Scientist: How does a small helical protein fit a site where greasy side chains lie among charges and backbone groups that need hydrogen bonds? That is the problem posed by this antibiotic biosynthesis monooxygenase from Actinomycetes.

The target sequence is: MVIVSGHLVVDPAAREDYLDGCRDVVRAARESPGCLDFALSADLLDPARINILELWESQAAVDSFRGDGVGEEQGAAIRSASVHEHDVATTRRLA

The starting minibinder, 67 residues long, is: SRERLKREIEEIKEIAEETGKKFFKILYKIVKELYDKGEDEKVIAEYYYYWPLAKKVAEKELRERRR

Folding the sequences together gives this model.
Amino acid sequence: MVIVSGHLVVDPAAREDYLDGCRDVVRAARESPGCLDFALSADLLDPARINILELWESQAAVDSFRGDGVGEEQGAAIRSASVHEHDVATTRRLA
Amino acid sequence: SRERLKREIEEIKEIAEETGKKFFKILYKIVKELYDKGEDEKVIAEYYYYWPLAKKVAEKELRERRR
Repeated sequence: MVIVSGHLVVDPAAREDYLDGCRDVVRAARESPGCLDFALSADLLDPARINILELWESQAAVDSFRGDGVGEEQGAAIRSASVHEHDVATTRRLA
Repeated sequence: SRERLKREIEEIKEIAEETGKKFFKILYKIVKELYDKGEDEKVIAEYYYYWPLAKKVAEKELRERRR
């Protein structure tokens, strides 16, 4: 299981429009094979912050969704400083 | 680099014109303004995080239209 988590920092005045533009990306991701969850959310307290949470069954699933050629070229050129992948060995249910 | 970033910003404009998708129009407007002001590449990169995924979604939609 792979968790992608973090946040984006955007202009507070542009956040609503930016999130609206991402609706199709979120929908496509949630329909993608191996996607367990995919969420972009306006931060409750910081008006410039968008929180990111993605859950994927495997690294292969996340790589398939991002596209290998695109991920290698554009991902390397344009990196967010605040988003990370986490390889999860175990999960435990709390609720 | 700023030269690569400039090239990518022009690509966004082209895709926005081809698809009419709001994501690309909004992205272009925001990053072009920041780029022209000399804003830090890391700040601009925040807006690009989902650019590859949005492009993939838009390309799938264009194939389905067949126009």

Colleague: Mostly through its third helix, which sets aromatic rings against the target's strands, while its second helix lies along a target helix. The structures and binding outcomes here are computational estimates, and none has been measured. Each variant is built on and compared with the reference, the best design so far.

Scientist: Take p.Val57Lys. The binder's Val57, in the third helix, just grazes the target's Ala28.

Colleague: It scores far below the starting design, and the prediction cannot place the binder reliably. A long, charged side chain may be a poor neighbour for that small nonpolar residue.

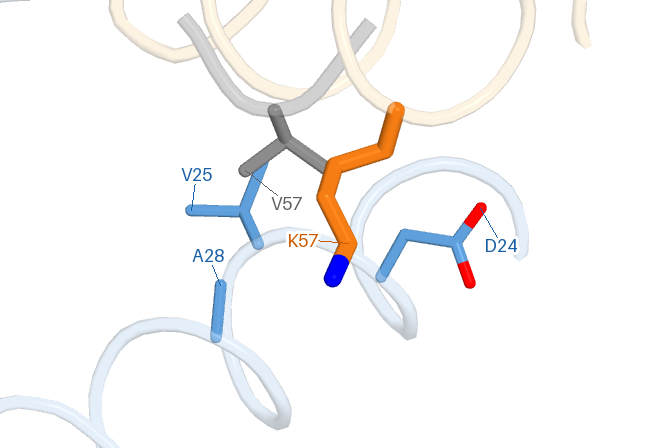
The binder mutation p.Val57Lys near target Asp24, Val25 and Ala28, with the old side chain gray, the new one orange and target residues blue. These views use one predicted model apiece and draw its polar contacts as dashes; the text follows the consensus of the predictions, so the two can differ.

Scientist: What about p.Tyr49Phe with p.Val57Ile? The binder's Tyr49 rests against target Leu8, Ile52 and Val83 and hydrogen-bonds to Arg66.

Colleague: The pair comes out ahead and becomes the reference. Phe49 gives up the hydrogen bond but keeps the hydrophobic contacts, and Ile57 settles against Ala28. Better nonpolar packing is plausible, though neither mutation can be credited alone.

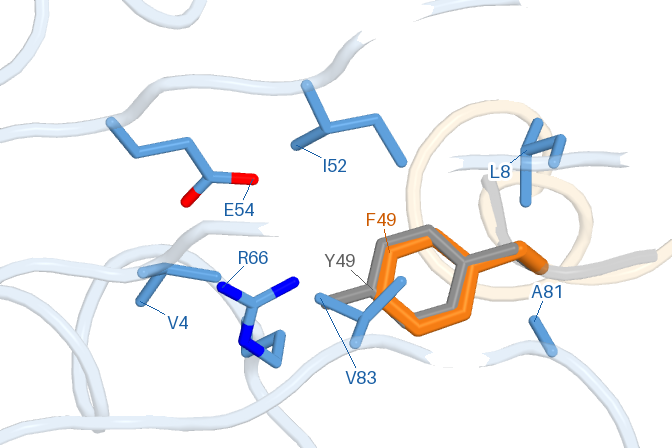
The mutation p.Tyr49Phe among target Leu8, Ile52, Arg66 and Val83.

Scientist: And p.Glu46Tyr? This third-helix glutamate lies against target Val9 and Ala81, hydrogen-bonding to their backbones and to Ser80.

Colleague: That ranks far lower, with no dependable binding mode. A bulky ring probably cannot reproduce the carboxylate's hydrogen bonds.

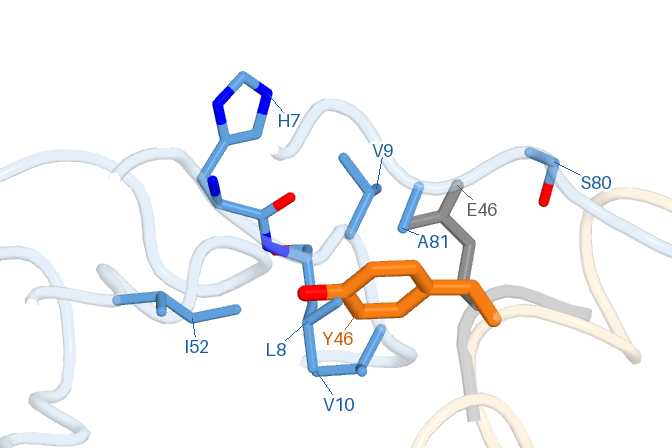
The mutation p.Glu46Tyr, overlaid on the earlier pose, near target Val9, Ser80 and Ala81.

Scientist: How does p.Tyr50Trp fare? The binder's Tyr50 touches target Val25, Phe38 and Leu40 and hydrogen-bonds to Glu54.

Colleague: It falls far behind, and its placement is uncertain. Tryptophan is larger and lacks the hydroxyl, so it may both crowd the pocket and leave Glu54 without its partner.

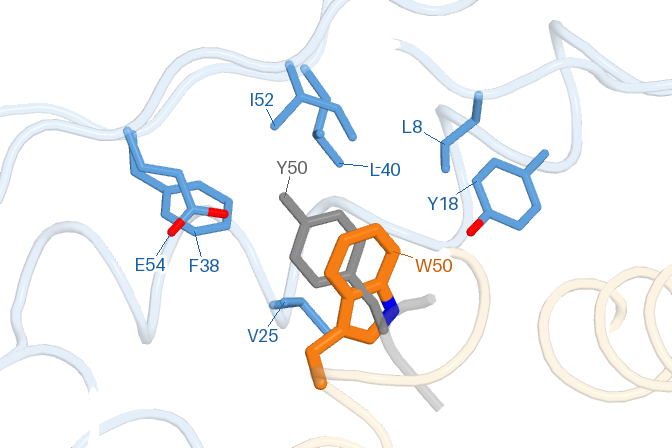
The mutation p.Tyr50Trp among target Val25, Phe38, Leu40 and Glu54.

Scientist: Consider p.Glu8Leu with p.Lys56Ala. Glu8, in the binder's first helix, skims target Gly75 and Gln74; Lys56, in the third, hydrogen-bonds to the backbone of target Ser64.

Colleague: Together they score far below the reference, yielding no trustworthy complex. Losing a polar group near that backbone could matter, but the mutations' effects cannot be separated.

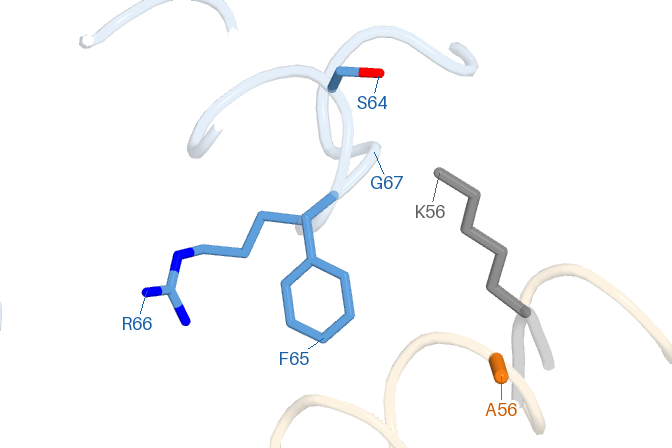
The mutation p.Lys56Ala, overlaid on the earlier pose, beside target Ser64 through Gly67.

Scientist: What if that same Ser64 partner changes alone, through p.Lys56Ile?

Colleague: The variant ranks far lower, again without a reliable placement. This implicates position 56 itself: a branched hydrocarbon offers nothing to the target's backbone carbonyls, which likely prefer a polar neighbour.

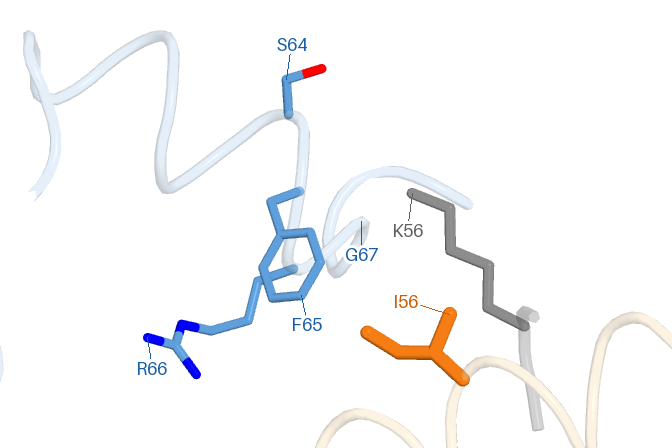
The mutation p.Lys56Ile, overlaid on the earlier pose, beside target Ser64 through Gly67.

Scientist: How about p.Lys22His with p.Glu46Met? Lys22, in the binder's second helix, touches target Gly21 and forms a salt bridge with Asp20, while Glu46 bonds to target Val9, Ser80 and Ala81.

Colleague: They come out far behind, with the binding mode unresolved. Mostly neutral histidine should make a poor salt bridge, and methionine cannot replace a carboxylate. Either could be responsible.

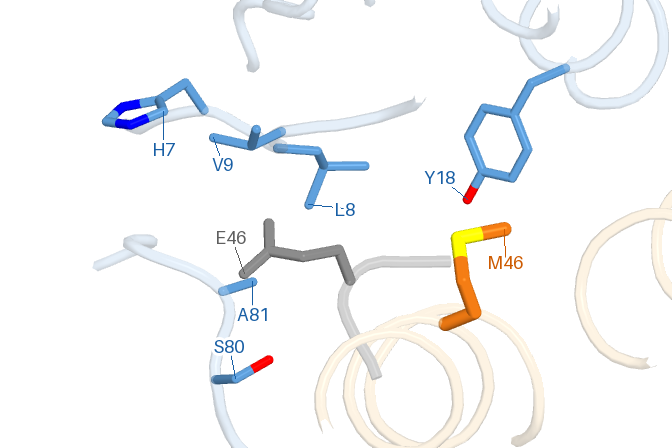
The mutation p.Glu46Met, overlaid on the earlier pose, near target Val9, Ser80 and Ala81.

Scientist: And p.Glu46Leu by itself, replacing that same hydrogen-bonding glutamate?

Colleague: It scores far below the reference, and no convincing arrangement emerges. Leucine is roughly glutamate's size, suggesting that filling the space is insufficient without the polar end.

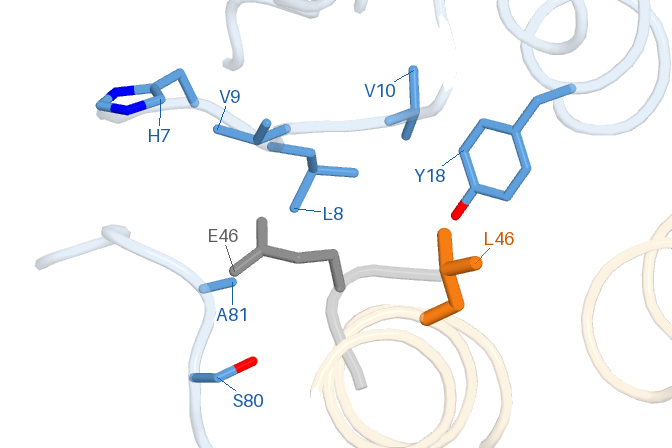
The mutation p.Glu46Leu, overlaid on the earlier pose, near target Val9, Ser80 and Ala81.

Scientist: Take p.Leu5Met with p.Ile26Tyr. The binder's Leu5 has no consistent target contact, and its second-helix Ile26 leans on target Asp17.

Colleague: This ranks lower. Tyr26 still meets Asp17, and Met5 remains unengaged. Elsewhere, binder Arg4 gains target Glu73, while binder Tyr50 trades Val25 for Leu8 and Ile52. That suggests a shift in seating, but the contacts do not clearly explain the decline.

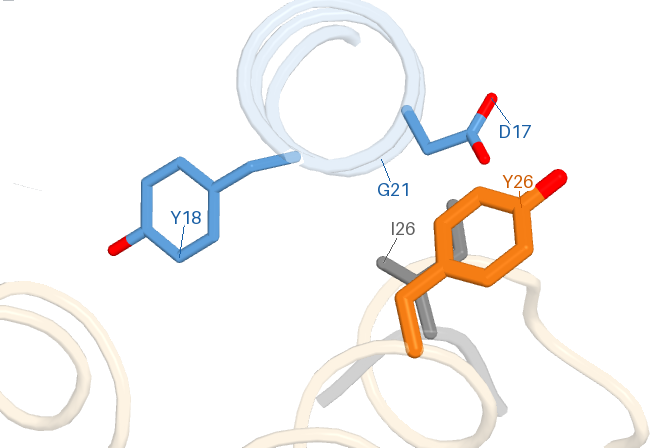
The mutation p.Ile26Tyr beside target Asp17, Tyr18 and Gly21.

Scientist: What happens with p.Tyr48Met? Tyr48 sits in the binder's third helix but has no regular partner on the target.

Colleague: It comes out ahead in the prediction and is carried forward. Met48 has no regular partner either, and the salt bridge from binder Lys21 to target Asp24 disappears. The contacts leave this gain unexplained.

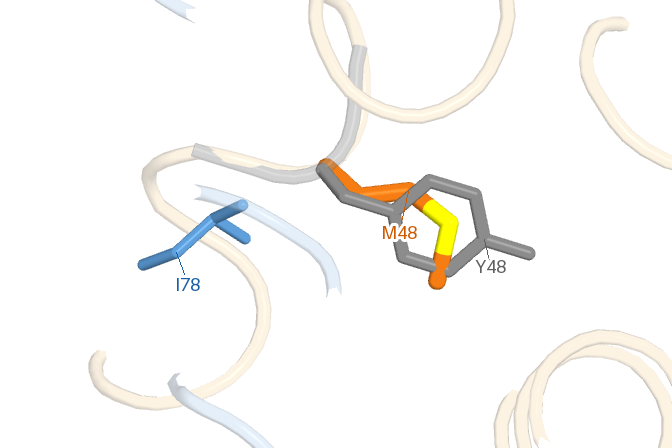
The mutation p.Tyr48Met with target Ile78.

Scientist: Now p.Lys56Asn with p.Ile57Ser, where the lysine bonds to target Ser64's backbone and the isoleucine sits against target Ala28?

Colleague: The pair ranks higher, making it the reference. Asn56 only brushes Ser64 through Gly67, and Ser57 hardly reaches Ala28. However, binder Lys22 and Phe23 gain backbone hydrogen bonds to target Asp24, which Phe23 also rests against. Shorter polar residues may let the second helix seat better, though their individual contributions are unknown.

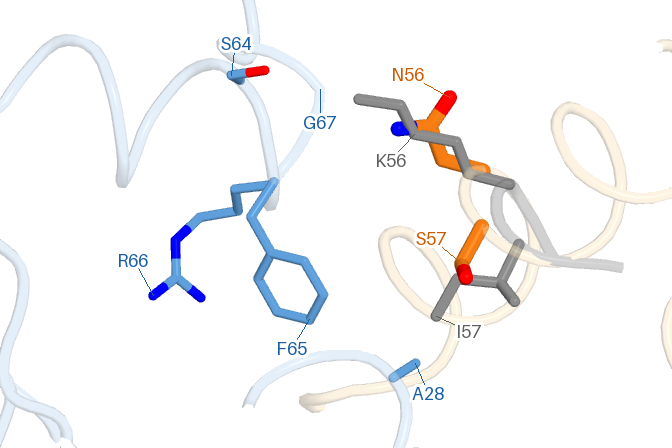
The mutations p.Lys56Asn and p.Ile57Ser near target Ala28 and Ser64 through Gly67.

Scientist: What of p.Glu46Arg with p.Ser57Glu? In this reference, Glu46 touches target Val9 and bonds to its backbone, and Ser57 grazes target Ala28.

Colleague: They score far below it. Arg46 contacts Val9 and Ser80 without the hydrogen bond, Glu57 meets target Phe65, and the recently gained Asp24 contacts vanish. Arginine cannot accept a backbone hydrogen bond as glutamate can, a plausible cause, although a charge at 57 may contribute.

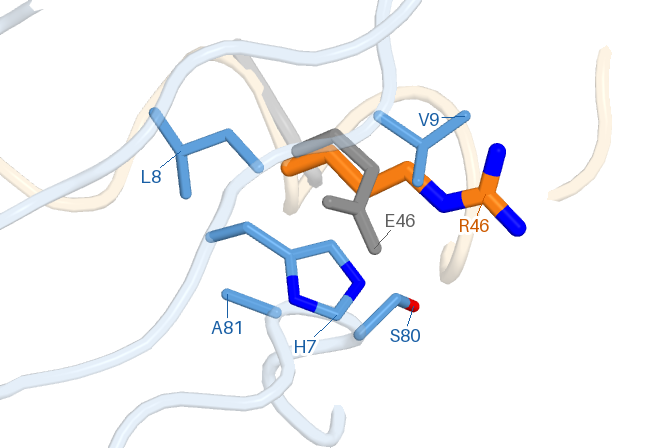
The mutation p.Glu46Arg near target Val9, Ser80 and Ala81.

Scientist: And p.Phe23His? The binder's Phe23 covers Gly21, Cys22, Asp24 and Val25 on the target helix, with its backbone bonded to Asp24.

Colleague: The variant lands far behind, with no clear docking position. That largely nonpolar patch probably suits a phenyl ring better than a smaller, polar imidazole.

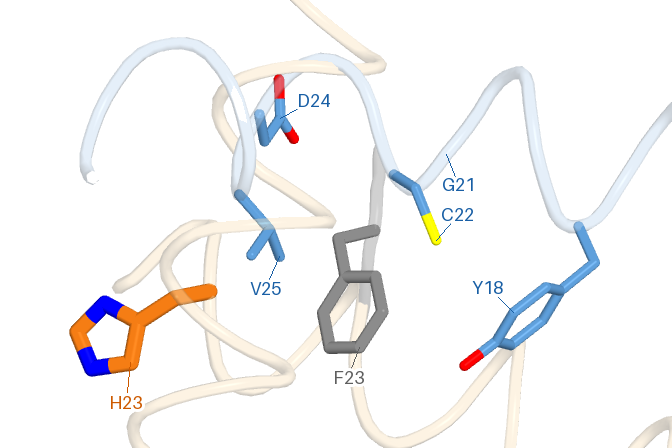
The mutation p.Phe23His, overlaid on the earlier pose, beside target Gly21, Cys22, Asp24 and Val25.

Scientist: Consider p.Glu8Arg with p.Glu46Tyr. Binder Glu8 now touches target Ala76, and Glu46 holds the backbone of target Val9.

Colleague: This ranks far lower and cannot be positioned with confidence. Tyr46 alone scores far below an earlier reference, so it may suffice to explain the drop. Arg8 evidently does not rescue it.

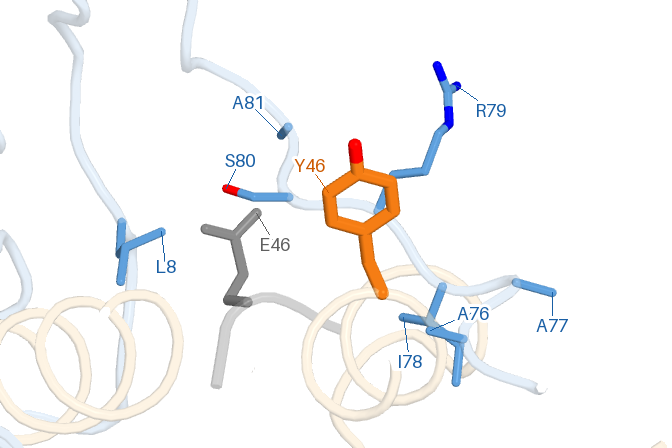
The mutation p.Glu46Tyr, overlaid on the earlier pose, with target Leu8 and Ala76 through Ala81.

Scientist: How does p.Leu53Ala do? This third-helix leucine lies against target Phe65 and Arg66.

Colleague: It scores above the reference and replaces it. Ala53 keeps both contacts and adds a backbone-to-backbone hydrogen bond with Arg66. Binder Tyr50 gains packing against target Glu54, and binder Asn56 bonds to Ser64's backbone. The small methyl group likely lets the main chains approach more closely.

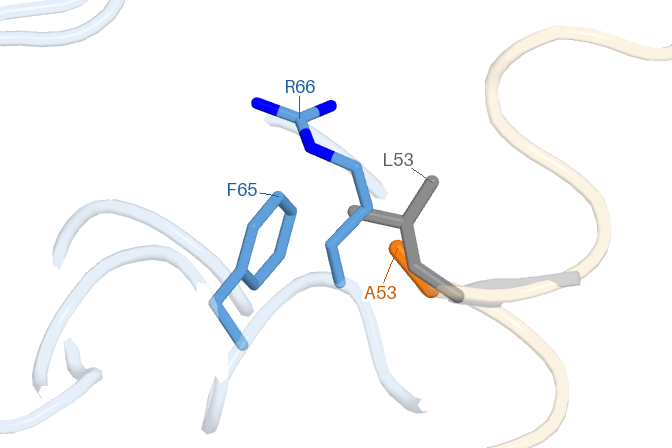
The mutation p.Leu53Ala beside target Phe65 and Arg66.

Scientist: Then p.Ala53Val, replacing the alanine that touches those residues and bonds to Arg66?

Colleague: Valine comes out behind. It still touches Phe65 and Arg66, but the backbone bond goes, along with the new Tyr50 and Asn56 contacts and Phe23's packing against target Asp24. Its branching probably holds the chains apart, consistent with leucine also trailing alanine.

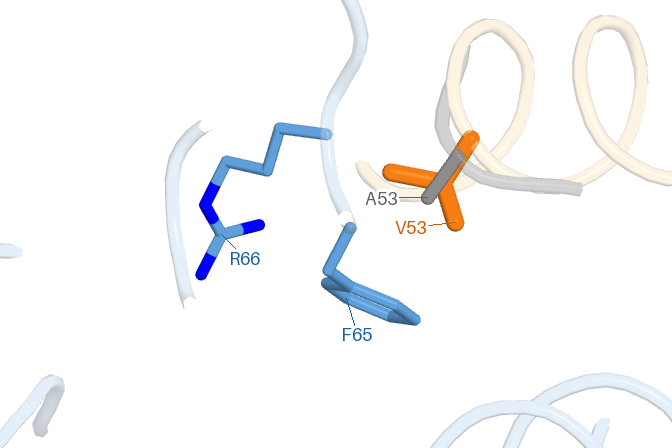
The mutation p.Ala53Val beside target Phe65 and Arg66.

Scientist: What about p.Arg4Met with p.Lys21Ala? The binder's first-helix Arg4 rests on target Gln74, and its loop residue Lys21 only skims target Asp24.

Colleague: They rank about level with the reference, which stays. Met4 and Ala21 make the same contacts as before, suggesting that neither positive charge matters much here.

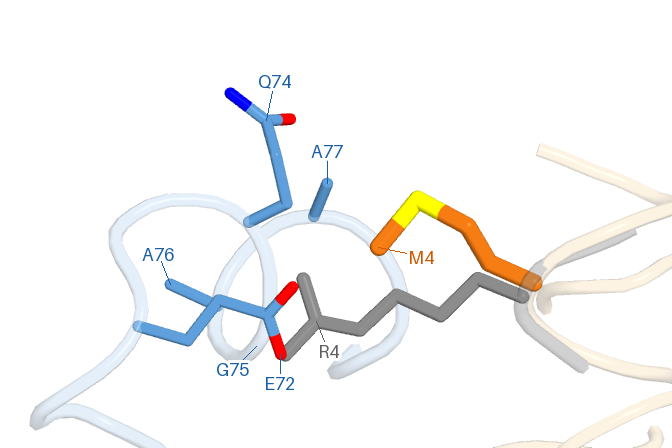
The mutation p.Arg4Met near target Glu72 and Gln74 through Ala77.

Scientist: And p.Lys42Asn with p.Ala54Trp? In the binder's third helix, Lys42 lightly contacts target Ser80, as Ala54 does target Val25.

Colleague: The pair scores far below the reference. Asn42 has no lasting contact, while Trp54 reaches target Val25, Phe38 and Phe65. Binder Lys22 loses its packing against Asp20, and the backbone bonds to Asp24 disappear. The indole may wedge the second helix away, though this variant does not isolate it.

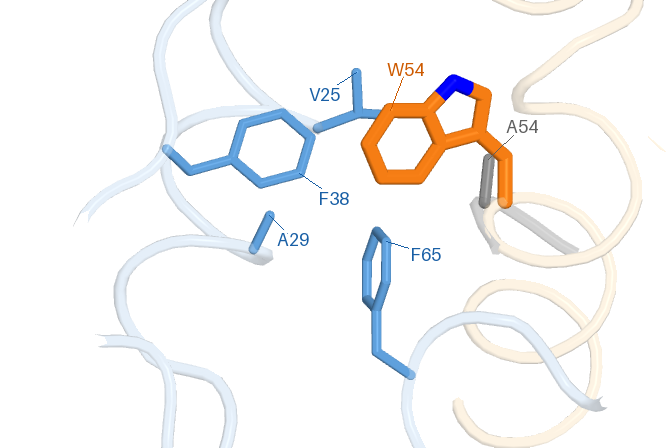
The mutation p.Ala54Trp among target Val25, Ala29, Phe38 and Phe65.

Scientist: Which design ranks highest overall?

Colleague: The one carrying p.Tyr48Met, p.Tyr49Phe, p.Leu53Ala, p.Lys56Asn and p.Val57Ser relative to the start. It comes out far ahead of the starting design, with a confidently predicted interface.

Its sequence is: SRERLKREIEEIKEIAEETGKKFFKILYKIVKELYDKGEDEKVIAEYMFYWPAAKNSAEKELRERRR

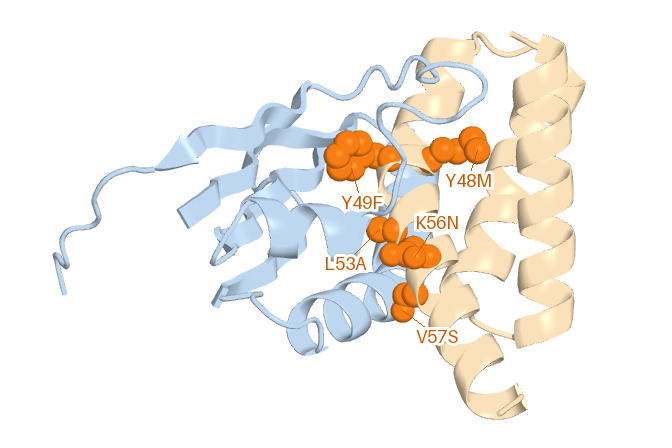
The whole final complex, with the target pale blue, the binder pale orange and side chains that differ from the start as orange spheres.

Scientist: So what does this target want from a binder?

Colleague: The predictions favor an aromatic core with well-placed polar anchors. Binder Phe49 covers target Leu8, Ile52 and Val83, and binder Tyr50 fills the neighbouring pocket while bonding to Glu54. Binder Tyr47, never varied, lies against target Val10 and Tyr18. Glutamate is favored at binder position 46, where it bonds to the backbone of target Val9. On the second helix, Phe23 supplies a nonpolar face, Lys22 pairs with target Asp20, and their backbones engage target Asp24.

Farther along the third helix, the predictions favor compact side chains: alanine at 53, and polar asparagine at 56 together with serine at 57. They disfavor hydrophobic or aromatic replacements at 46, histidine at 23, tryptophan at 50, branched residues at 53, isoleucine at 56 and lysine at 57. Arginine at 46 and tryptophan at 54 also look unfavorable, though each appears only alongside another mutation. Around the aromatic core, leaving room for backbone hydrogen bonds seems to serve predicted binding better than adding bulk.